Interviewer: How does a small protein grip a surface that mixes aromatic rings, positive charges and exposed backbone? That is the problem posed by this site on an SH3 domain-containing protein from Streptomyces.

The target sequence is MSHKLARRAASVALSAGLLAGGSIALAAPASAVGSSACTSSKVYAHGHYANSAPARVANGQSLKFRAGPGKGYTAKGLLTPWTHFYATCSAKNYSWSYGKVTSGVHKGEWGWVYSWGTTLGLPG

The starting minibinder is QVELSREELERIYNYLLEGGASDADVPTPFVAARVLQIGKLLDMSLEEIRRSAEERLAANDASLTPDVRAALEHVIERVDRELAQ

Folding the sequences together gives this model.
Amino acid sequence: MSHKLARRAASVALSAGLLAGGSIALAAPASAVGSSACTSSKVYAHGHYANSAPARVANGQSLKFRAGPGKGYTAKGLLTPWTHFYATCSAKNYSWSYGKVTSGVHKGEWGWVYSWGTTLGLPG
Amino acid sequence: QVELSREELERIYNYLLEGGASDADVPTPFVAARVLQIGKLLDMSLEEIRRSAEERLAANDASLTPDVRAALEHVIERVDRELAQ
């Protein structure tokens, strides 16, 4: 059992098409990929899963705040350590979390962070 | 509120080993540390974690980008450090 772990997860990493170009005239979600890009309605939170969870950017580095779940999506800004983030769903096997920034210069903005750069990503 | 199942932990572990490191927004050592922690949650020995990283390096397919290779090498380095105590 323990020696076969690496082959089980064939996750579908969807690189959803980023809506780019002439976004000037359109609704707010045209330049950002929202909750529809989540592949799970749950988030990883402290060794459990939950429908939503508070989190903070982990100590040690700032974390890019992105328009979608992946490095291929535009970074909308940078969240400094301890910036508060409220995660509401996830993608790429919990590795990217969608949610709302609840402190700092991006407070009130919705977007994506890499889960393992936050307190969400720790088992305990 | 519910502990992640073994299957969910395995999916995270395999994702990170198979290419997820190239998509990570944190420095490579942070990815390596996560792989080690998830492996321990899966009750893998340090030797098993080391072997899984070596097997991934040996597979040498298109997903083995420089970032993924660096992450796997960091996993091995961290394991070796812990084994040396």
């Amino acid at each position: 059992m323990s020696h076969k772990l690496a082959r089980r997860a064939a996750s579908v990493a969807l690189s959803a098409g980023l809506l780019a170009g002439g976004s000037i005239a359109l609704a707010a979600p045209a330049s950002a990929v929202g909750s529809s890009a989540c592949t799970s309605s749950k988030v990883y939170a402290h060794g459990h899963y939950a429908n939503s969870a508070p989190a903070r950017v982990a100590n040690g580095q700032s974390l890019k705040f992105r328009a979608g779940p992946g490095k291929g999506y535009t970074a909308k800004g940078l969240l400094t350590p301890w910036t508060h983030f409220y995660a509401t769903c996830s993608a790429k096997n919990y590795s990217w979390s969608y949610g709302k920034v609840t402190s700092g210069v991006h407070k009130g903005e919705w977007g994506w962070v890499y889960s393992w750069g936050t307190t969400l990503g720790l088992p305990g | 509120q519910v502990e992640l199942s073994r299957e969910e932990l395995e999916r995270i572990y395999n994702y990170l080993l198979e290419g997820g490191a190239s998509d990570a927004d944190v420095p490579t050592p942070f990815v390596a540390a996560r792989v080690l922690q998830i492996g321990k949650l899966l009750d893998m020995s340090l030797e098993e974690i080391r072997r899984s990283a070596e097997e991934r390096l040996a597979a040498n397919d298109a997903s083995l980008t420089p970032d993924v290779r660096a992450a796997l090498e960091h996993v091995i380095e961290r394991v070796d450090r812990e084994l040396a105590q």

Designer: Rings generally suit nonpolar neighbours, while charges and backbone groups need polar partners. Here, the binder's N-terminus runs along target Tyr49, its first helix meets target Asn93 and Tyr94, an acidic loop faces target Arg66 and Lys92, and its second helix reaches target Trp116. All the structures and outcomes we discuss are computed, and none is measured.

Interviewer: With that binder as the template, does Ile12→Met + Gln37→Glu compromise recognition of the target?

Designer: No, predicted recognition improves, and this variant becomes the template. In the first helix, Met12 lies against target Tyr44, Asn93, Tyr94 and Trp116, just as isoleucine does. Position 37, in the second helix, only grazes the target before and after. Flexible methionine may fit the rings better, but the contacts don't reveal which edit helps.

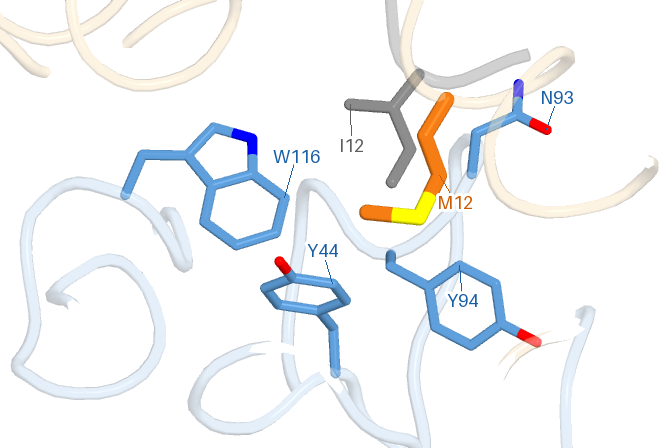
Ile12→Met is shown with the old side chain gray, the new one orange, and target Tyr44, Asn93, Tyr94 and Trp116 blue. Dashes in these pictures mark polar contacts in a single prediction; the description keeps to bonds found in a majority of the models.

Interviewer: Is the Leu4→Lys + Phe30→Tyr variant a poorer binder than the template?

Designer: Yes, it is predicted to be far poorer, with no reliable bound arrangement. The template's Leu4, in the N-terminal loop, rests on target His48 and Tyr49, while second-helix Phe30 brushes target Gln61 and Trp116. A charge in place of leucine could spoil that packing, though the two edits aren't separated.

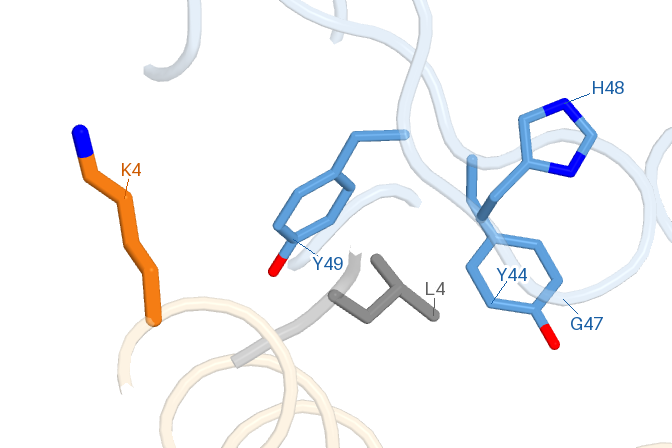
Leu4→Lys is laid onto the template's pose beside target Tyr44, Gly47, His48 and Tyr49.

Interviewer: Does Glu8→Arg + Ile38→Thr lose affinity?

Designer: Yes, predicted affinity falls sharply, and the binder's placement becomes uncertain. Glu8, in the first helix, contacts target Tyr49, and Ile38, in the second, just reaches target Tyr44. Either reversing a charge or putting a smaller, polar residue into a helix might be responsible.

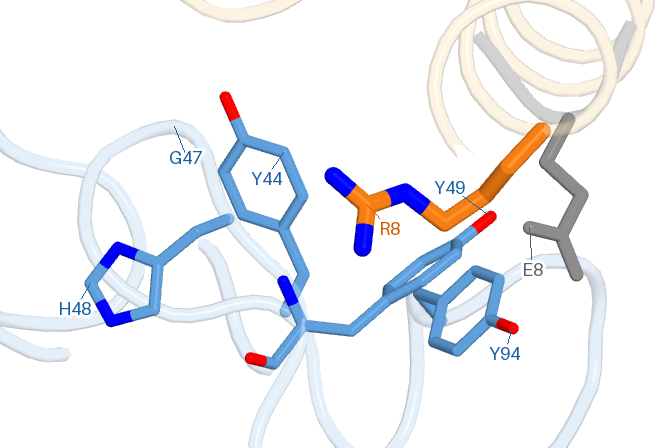
Glu8→Arg is overlaid on the template's pose near target Tyr44, Tyr49 and Tyr94.

Interviewer: Does Ala24→Asn + Leu41→Asn compromise recognition?

Designer: Yes, severely, according to the prediction, which yields no dependable complex. In the template, loop residue Ala24 sits against target Tyr114, and second-helix Leu41 against target Tyr44. Both edits put a polar amide where a nonpolar group meets a ring, so either could be costly.

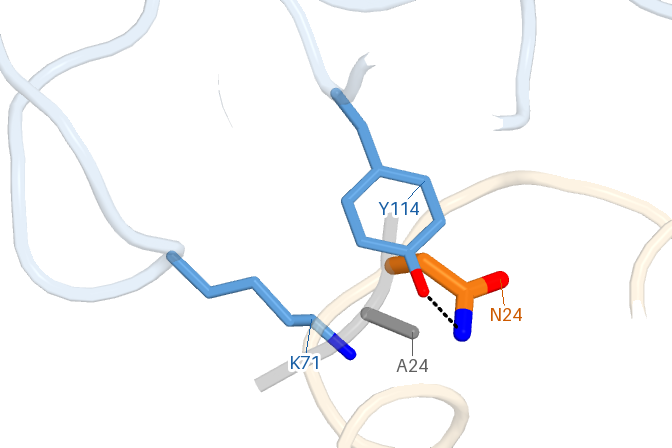
Ala24→Asn is shown with target Lys71 and Tyr114.

Interviewer: Is Ser22→Glu + Arg34→Ala a poorer binder?

Designer: No, it is a better binder as modelled, and both edits join the template. In the loop, Ser22 hardly reaches target Lys71, whereas Glu22 makes a backbone hydrogen bond with it. In the second helix, Ala34 gives up arginine's hydrogen bonds to target Tyr44 and the Gly121 backbone, but stays against target Trp116. Binder Leu16 and Ile38 now reach that tryptophan too, and binder Leu41 meets target Gly47. Removing a long side chain may let the helices settle closer, although Glu22 could share the credit.

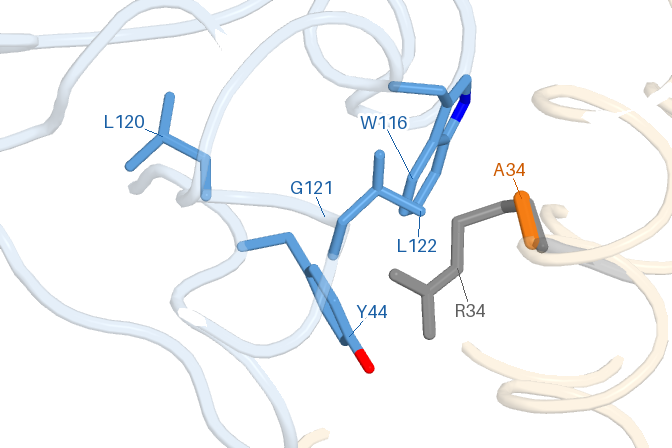
Arg34→Ala is shown with target Tyr44, Trp116, Gly121 and Leu122.

Interviewer: Does Gln1→Asn + Leu41→His lose affinity?

Designer: No, computed affinity is roughly preserved, and the template stays. At the binder's N-terminus, either amide touches and hydrogen-bonds to target His48. His41 keeps leucine's contact with target Gly47 but loses the one with target Tyr44, at no evident net cost.

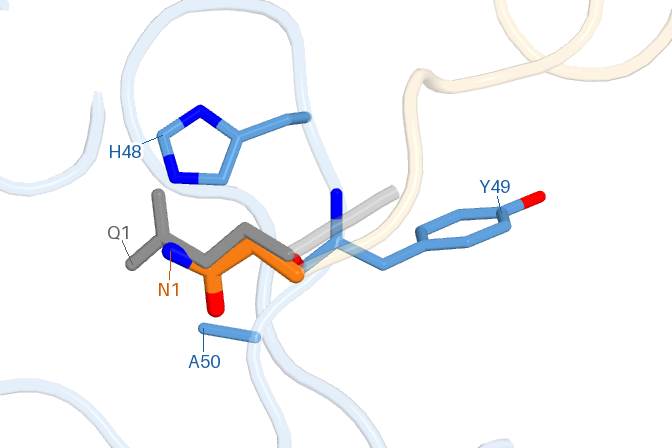
Gln1→Asn is shown with target His48, Tyr49 and Ala50.

Interviewer: Does Val2→Ile + Asp23→Val compromise recognition?

Designer: Yes, predicted recognition suffers greatly, leaving no trustworthy pose. The template's Val2 lies on target Tyr49, and their backbones hydrogen-bond. Its loop residue Asp23 forms a salt bridge with target Lys92 and hydrogen bonds to target Trp96 and the Lys71 backbone. A valine side chain can make none of those bonds, which seems the likelier cause, though extra bulk at position 2 may contribute.

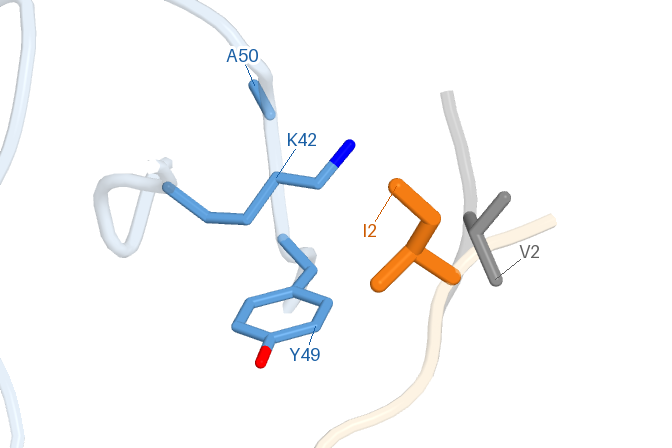
Val2→Ile is shown with target Lys42, Tyr49 and Ala50.

Interviewer: Is Phe30→Leu + Leu41→Ile a poorer binder than the template?

Designer: Yes, it is expected to bind less well. Phe30 leans on target Leu122, which Leu30 only skims. Ile41 retains target Gly47 but not Tyr44, while binder Glu3 gains contact with target His48. Thinner packing overall may explain it, but the lost tyrosine contact alone is unconvincing, since the His41 variant tolerates that.

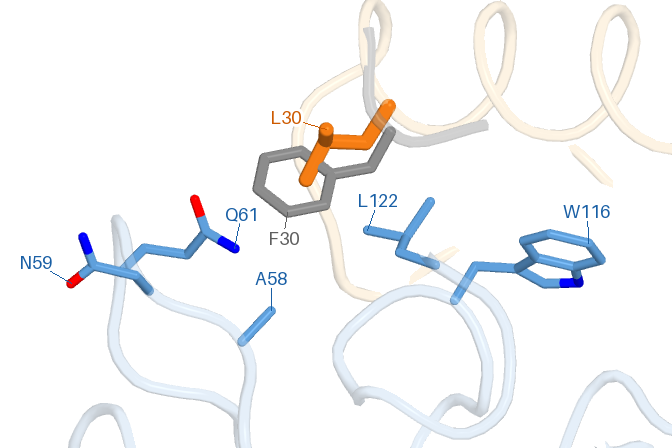
Phe30→Leu is shown with target Gln61, Trp116 and Leu122.

Interviewer: Does Phe30→Ile + Leu41→Tyr lose affinity?

Designer: No, it gains predicted affinity and becomes the template. Ile30 maintains the packing against target Leu122. Tyr41 leaves target Tyr44, lies along target His46 and Gly47, and hydrogen-bonds to that histidine's backbone. Binder Leu4 also pairs its backbone with target Gly47, and binder Glu3 meets target His48. In exchange, binder Gln1 and Glu22 lose their hydrogen bonds, and binder Leu16 leaves target Trp116. Tyrosine plausibly suits this target loop by offering both a flat face and a hydroxyl, but its effect isn't isolated.

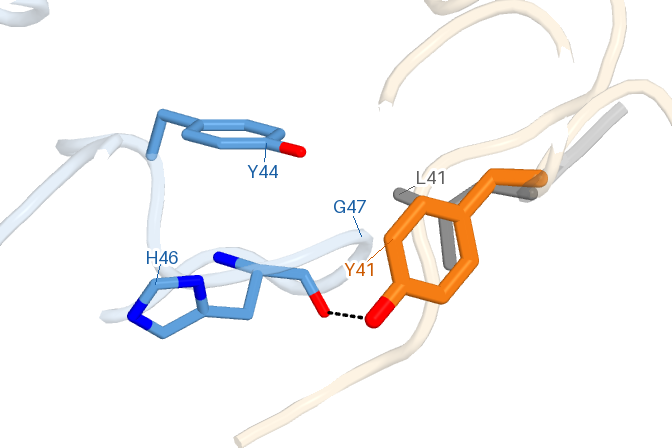
Leu41→Tyr is shown with target Tyr44, His46 and Gly47.

Interviewer: Does Glu18→Lys + Asp67→Glu compromise recognition?

Designer: No, modelled recognition is essentially unaffected, and neither edit is kept. These positions, in the binder's first and fourth helices, have no persistent target contact before or after. That is probably why even a charge reversal is tolerated.

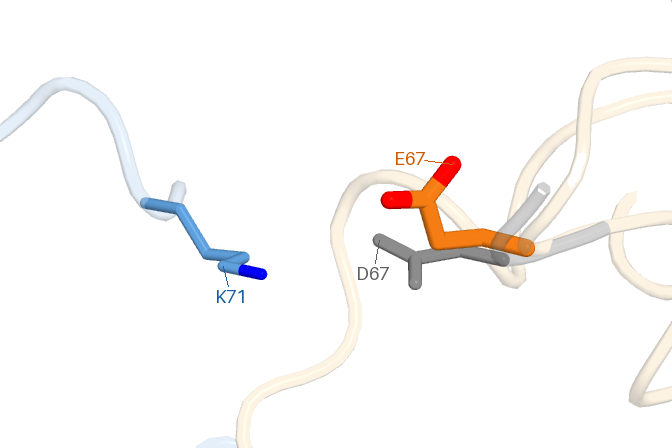
Asp67→Glu is shown with target Lys71.

Interviewer: Is Leu4→Tyr + Arg78→Met a poorer binder?

Designer: Yes, a much poorer one in the prediction, with no convincing placement. Besides its backbone bond, Leu4 now nestles among target Tyr44, Gly47, His48, Tyr49 and Tyr94, where a ring may be too bulky. Binder Arg78, in the fourth helix, has no lasting target contact, though replacing it could affect the fold.

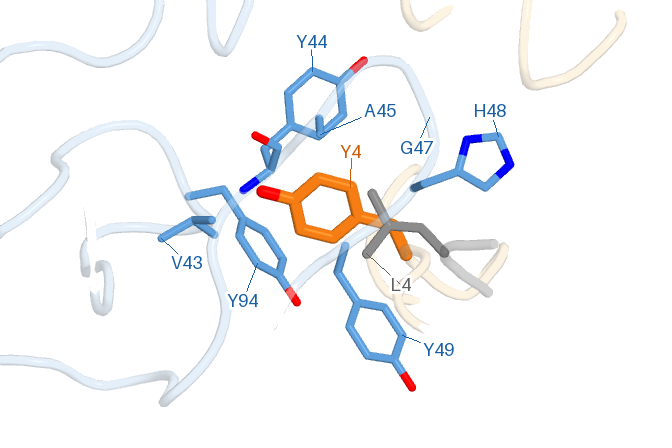
Leu4→Tyr is laid onto the template's pose among target Tyr44, Gly47, His48, Tyr49 and Tyr94.

Interviewer: Does Leu4→Tyr + Asp67→Glu lose affinity?

Designer: Yes, the predicted loss is large. The binder shifts, and Tyr4 holds none of leucine's contacts. Binder Val2 loses its backbone bond to target Tyr49, Glu3 its contact with target His48, and Glu8 its hydrogen bond to target Tyr94. Glu67 still makes no stable contact and is tolerated alongside Lys18, so the evidence points to the tyrosine.

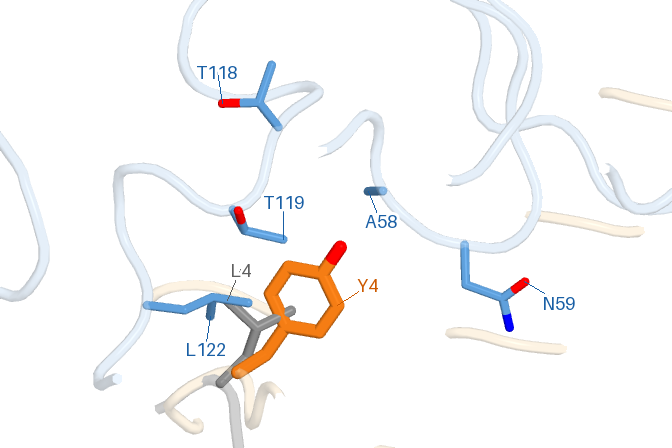
Leu4→Tyr is shown with the template laid onto the variant's pose, near target Ala58, Asn59, Thr118, Thr119 and Leu122.

Interviewer: Does Glu8→Asp + Arg11→Gln compromise recognition?

Designer: Yes, computed recognition is weaker. Asp8 touches target Tyr94 but lacks glutamate's hydrogen bond to it. Position 11, also in the first helix, only brushes target Asn93 with either residue. Aspartate keeps the charge but is one carbon shorter, which suggests a problem of reach, although the other edit may matter.

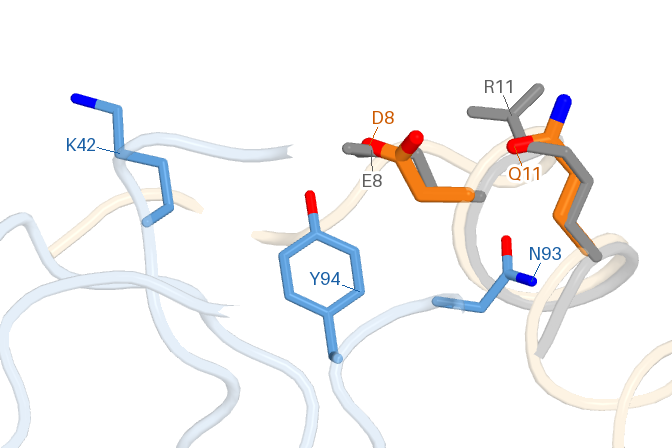
Glu8→Asp + Arg11→Gln is shown with target Lys42, Asn93 and Tyr94.

Interviewer: Is Ala34→Gln + Glu37→Lys a poorer binder?

Designer: Yes, it is predicted to bind far more weakly. Gln34 still touches target Trp116, but Lys37 rests on target Leu122, whereas the template's Glu37 hydrogen-bonds to target Tyr44. Binder Ile38 also leaves target Trp116, and binder Leu4 loses its packing and backbone bond with target Gly47. Added bulk, reversed charge or both may unseat the helix.

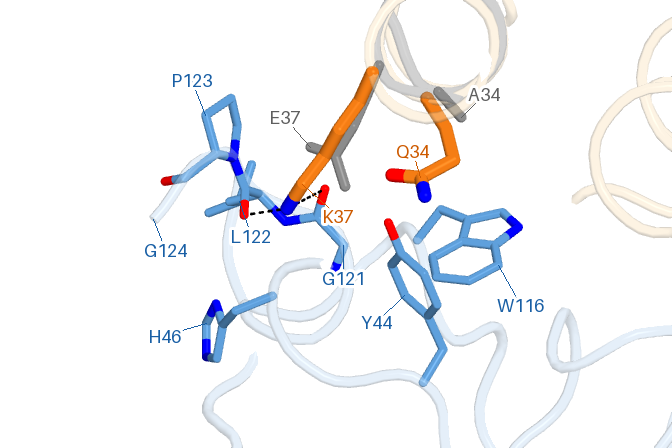
Ala34→Gln + Glu37→Lys is shown with target Tyr44, Trp116, Gly121 and Leu122.

Interviewer: Does Glu3→Ala + Asp23→Ser lose affinity?

Designer: Yes, modelled affinity drops steeply. Ala3 only grazes target His48, against which Glu3 rests. Ser23 loses aspartate's salt bridge to target Lys92 and its hydrogen bonds to target Lys71 and Trp96. Binder Glu22 regains its backbone bond with target Lys71, and binder Ile30 reaches target Trp116, without making up the difference. The missing carboxylate is the likelier cause, although position 23 is never edited alone.

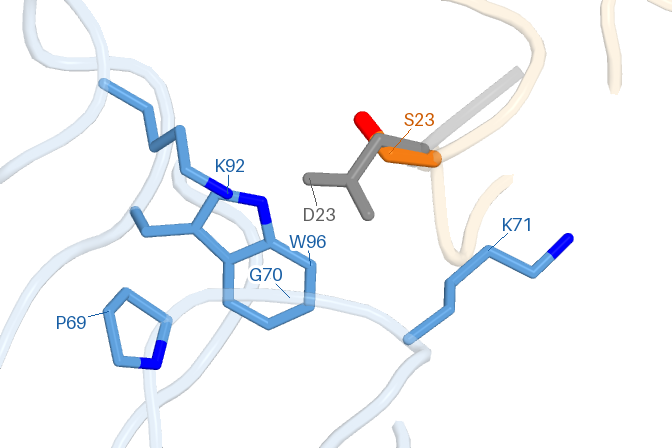
Asp23→Ser is shown with target Lys71, Lys92 and Trp96.

Interviewer: Does Leu4→Phe + Asp25→Met compromise recognition?

Designer: Yes, predicted recognition is badly compromised, and no credible complex emerges. Phe4 again puts a ring in leucine's closely surrounded position. In the binder's acidic loop, Asp25 lies against target Lys64, Trp96 and Tyr114 and forms a salt bridge with target Arg66, which methionine cannot do. Either edit might be enough.

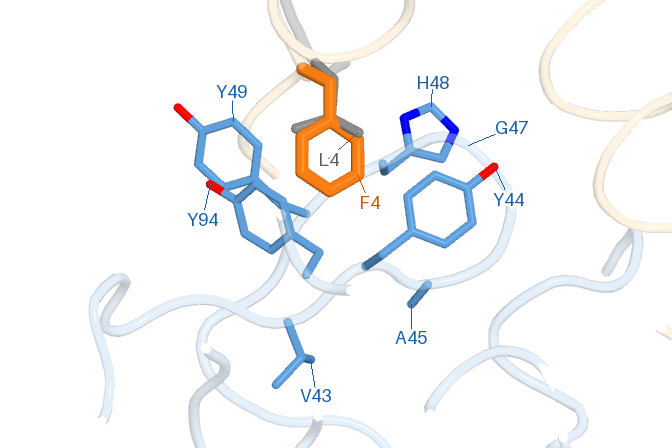
Leu4→Phe is shown with target Tyr44, Gly47, His48, Tyr49 and Tyr94.

Interviewer: Which design is best overall?

Designer: The template carrying Ile12→Met + Ser22→Glu + Phe30→Ile + Arg34→Ala + Gln37→Glu + Leu41→Tyr. It is predicted to bind far better than the starting design, with a confidently modelled interface.

Its sequence is QVELSREELERMYNYLLEGGAEDADVPTPIVAAAVLEIGKYLDMSLEEIRRSAEERLAANDASLTPDVRAALEHVIERVDRELAQ

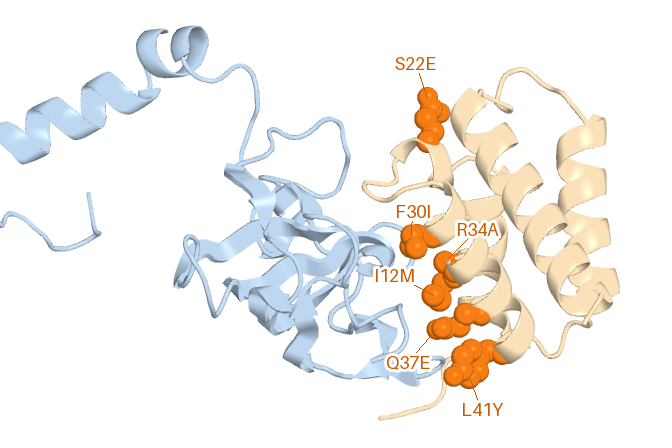
The whole final complex shows the target in pale blue, the binder in pale orange, and side chains that differ from the start as orange spheres.

Interviewer: What does this target want from a binder?

Designer: The predictions favor an N-terminus in which Val2 and Leu4 pair with the target's backbone, and a loop in which Asp23 and Asp25 meet target Lys92 and Arg66. In the helices, they favor Met12, a small Ala34 and Ile38 around target Trp116, with Ile30 against target Leu122. They also favor side chains that reach hydrogen-bond partners: Glu8 to target Tyr94, Glu37 to target Tyr44, and Tyr41 to the backbone of target His46.

They disfavor variants with a ring or positive charge at binder position 4, a missing loop carboxylate, a shorter or positive residue at 8, asparagines at 24 and 41 together, or bulk at 34 with lysine at 37. Because the edits come in pairs, each single-position preference remains an inference.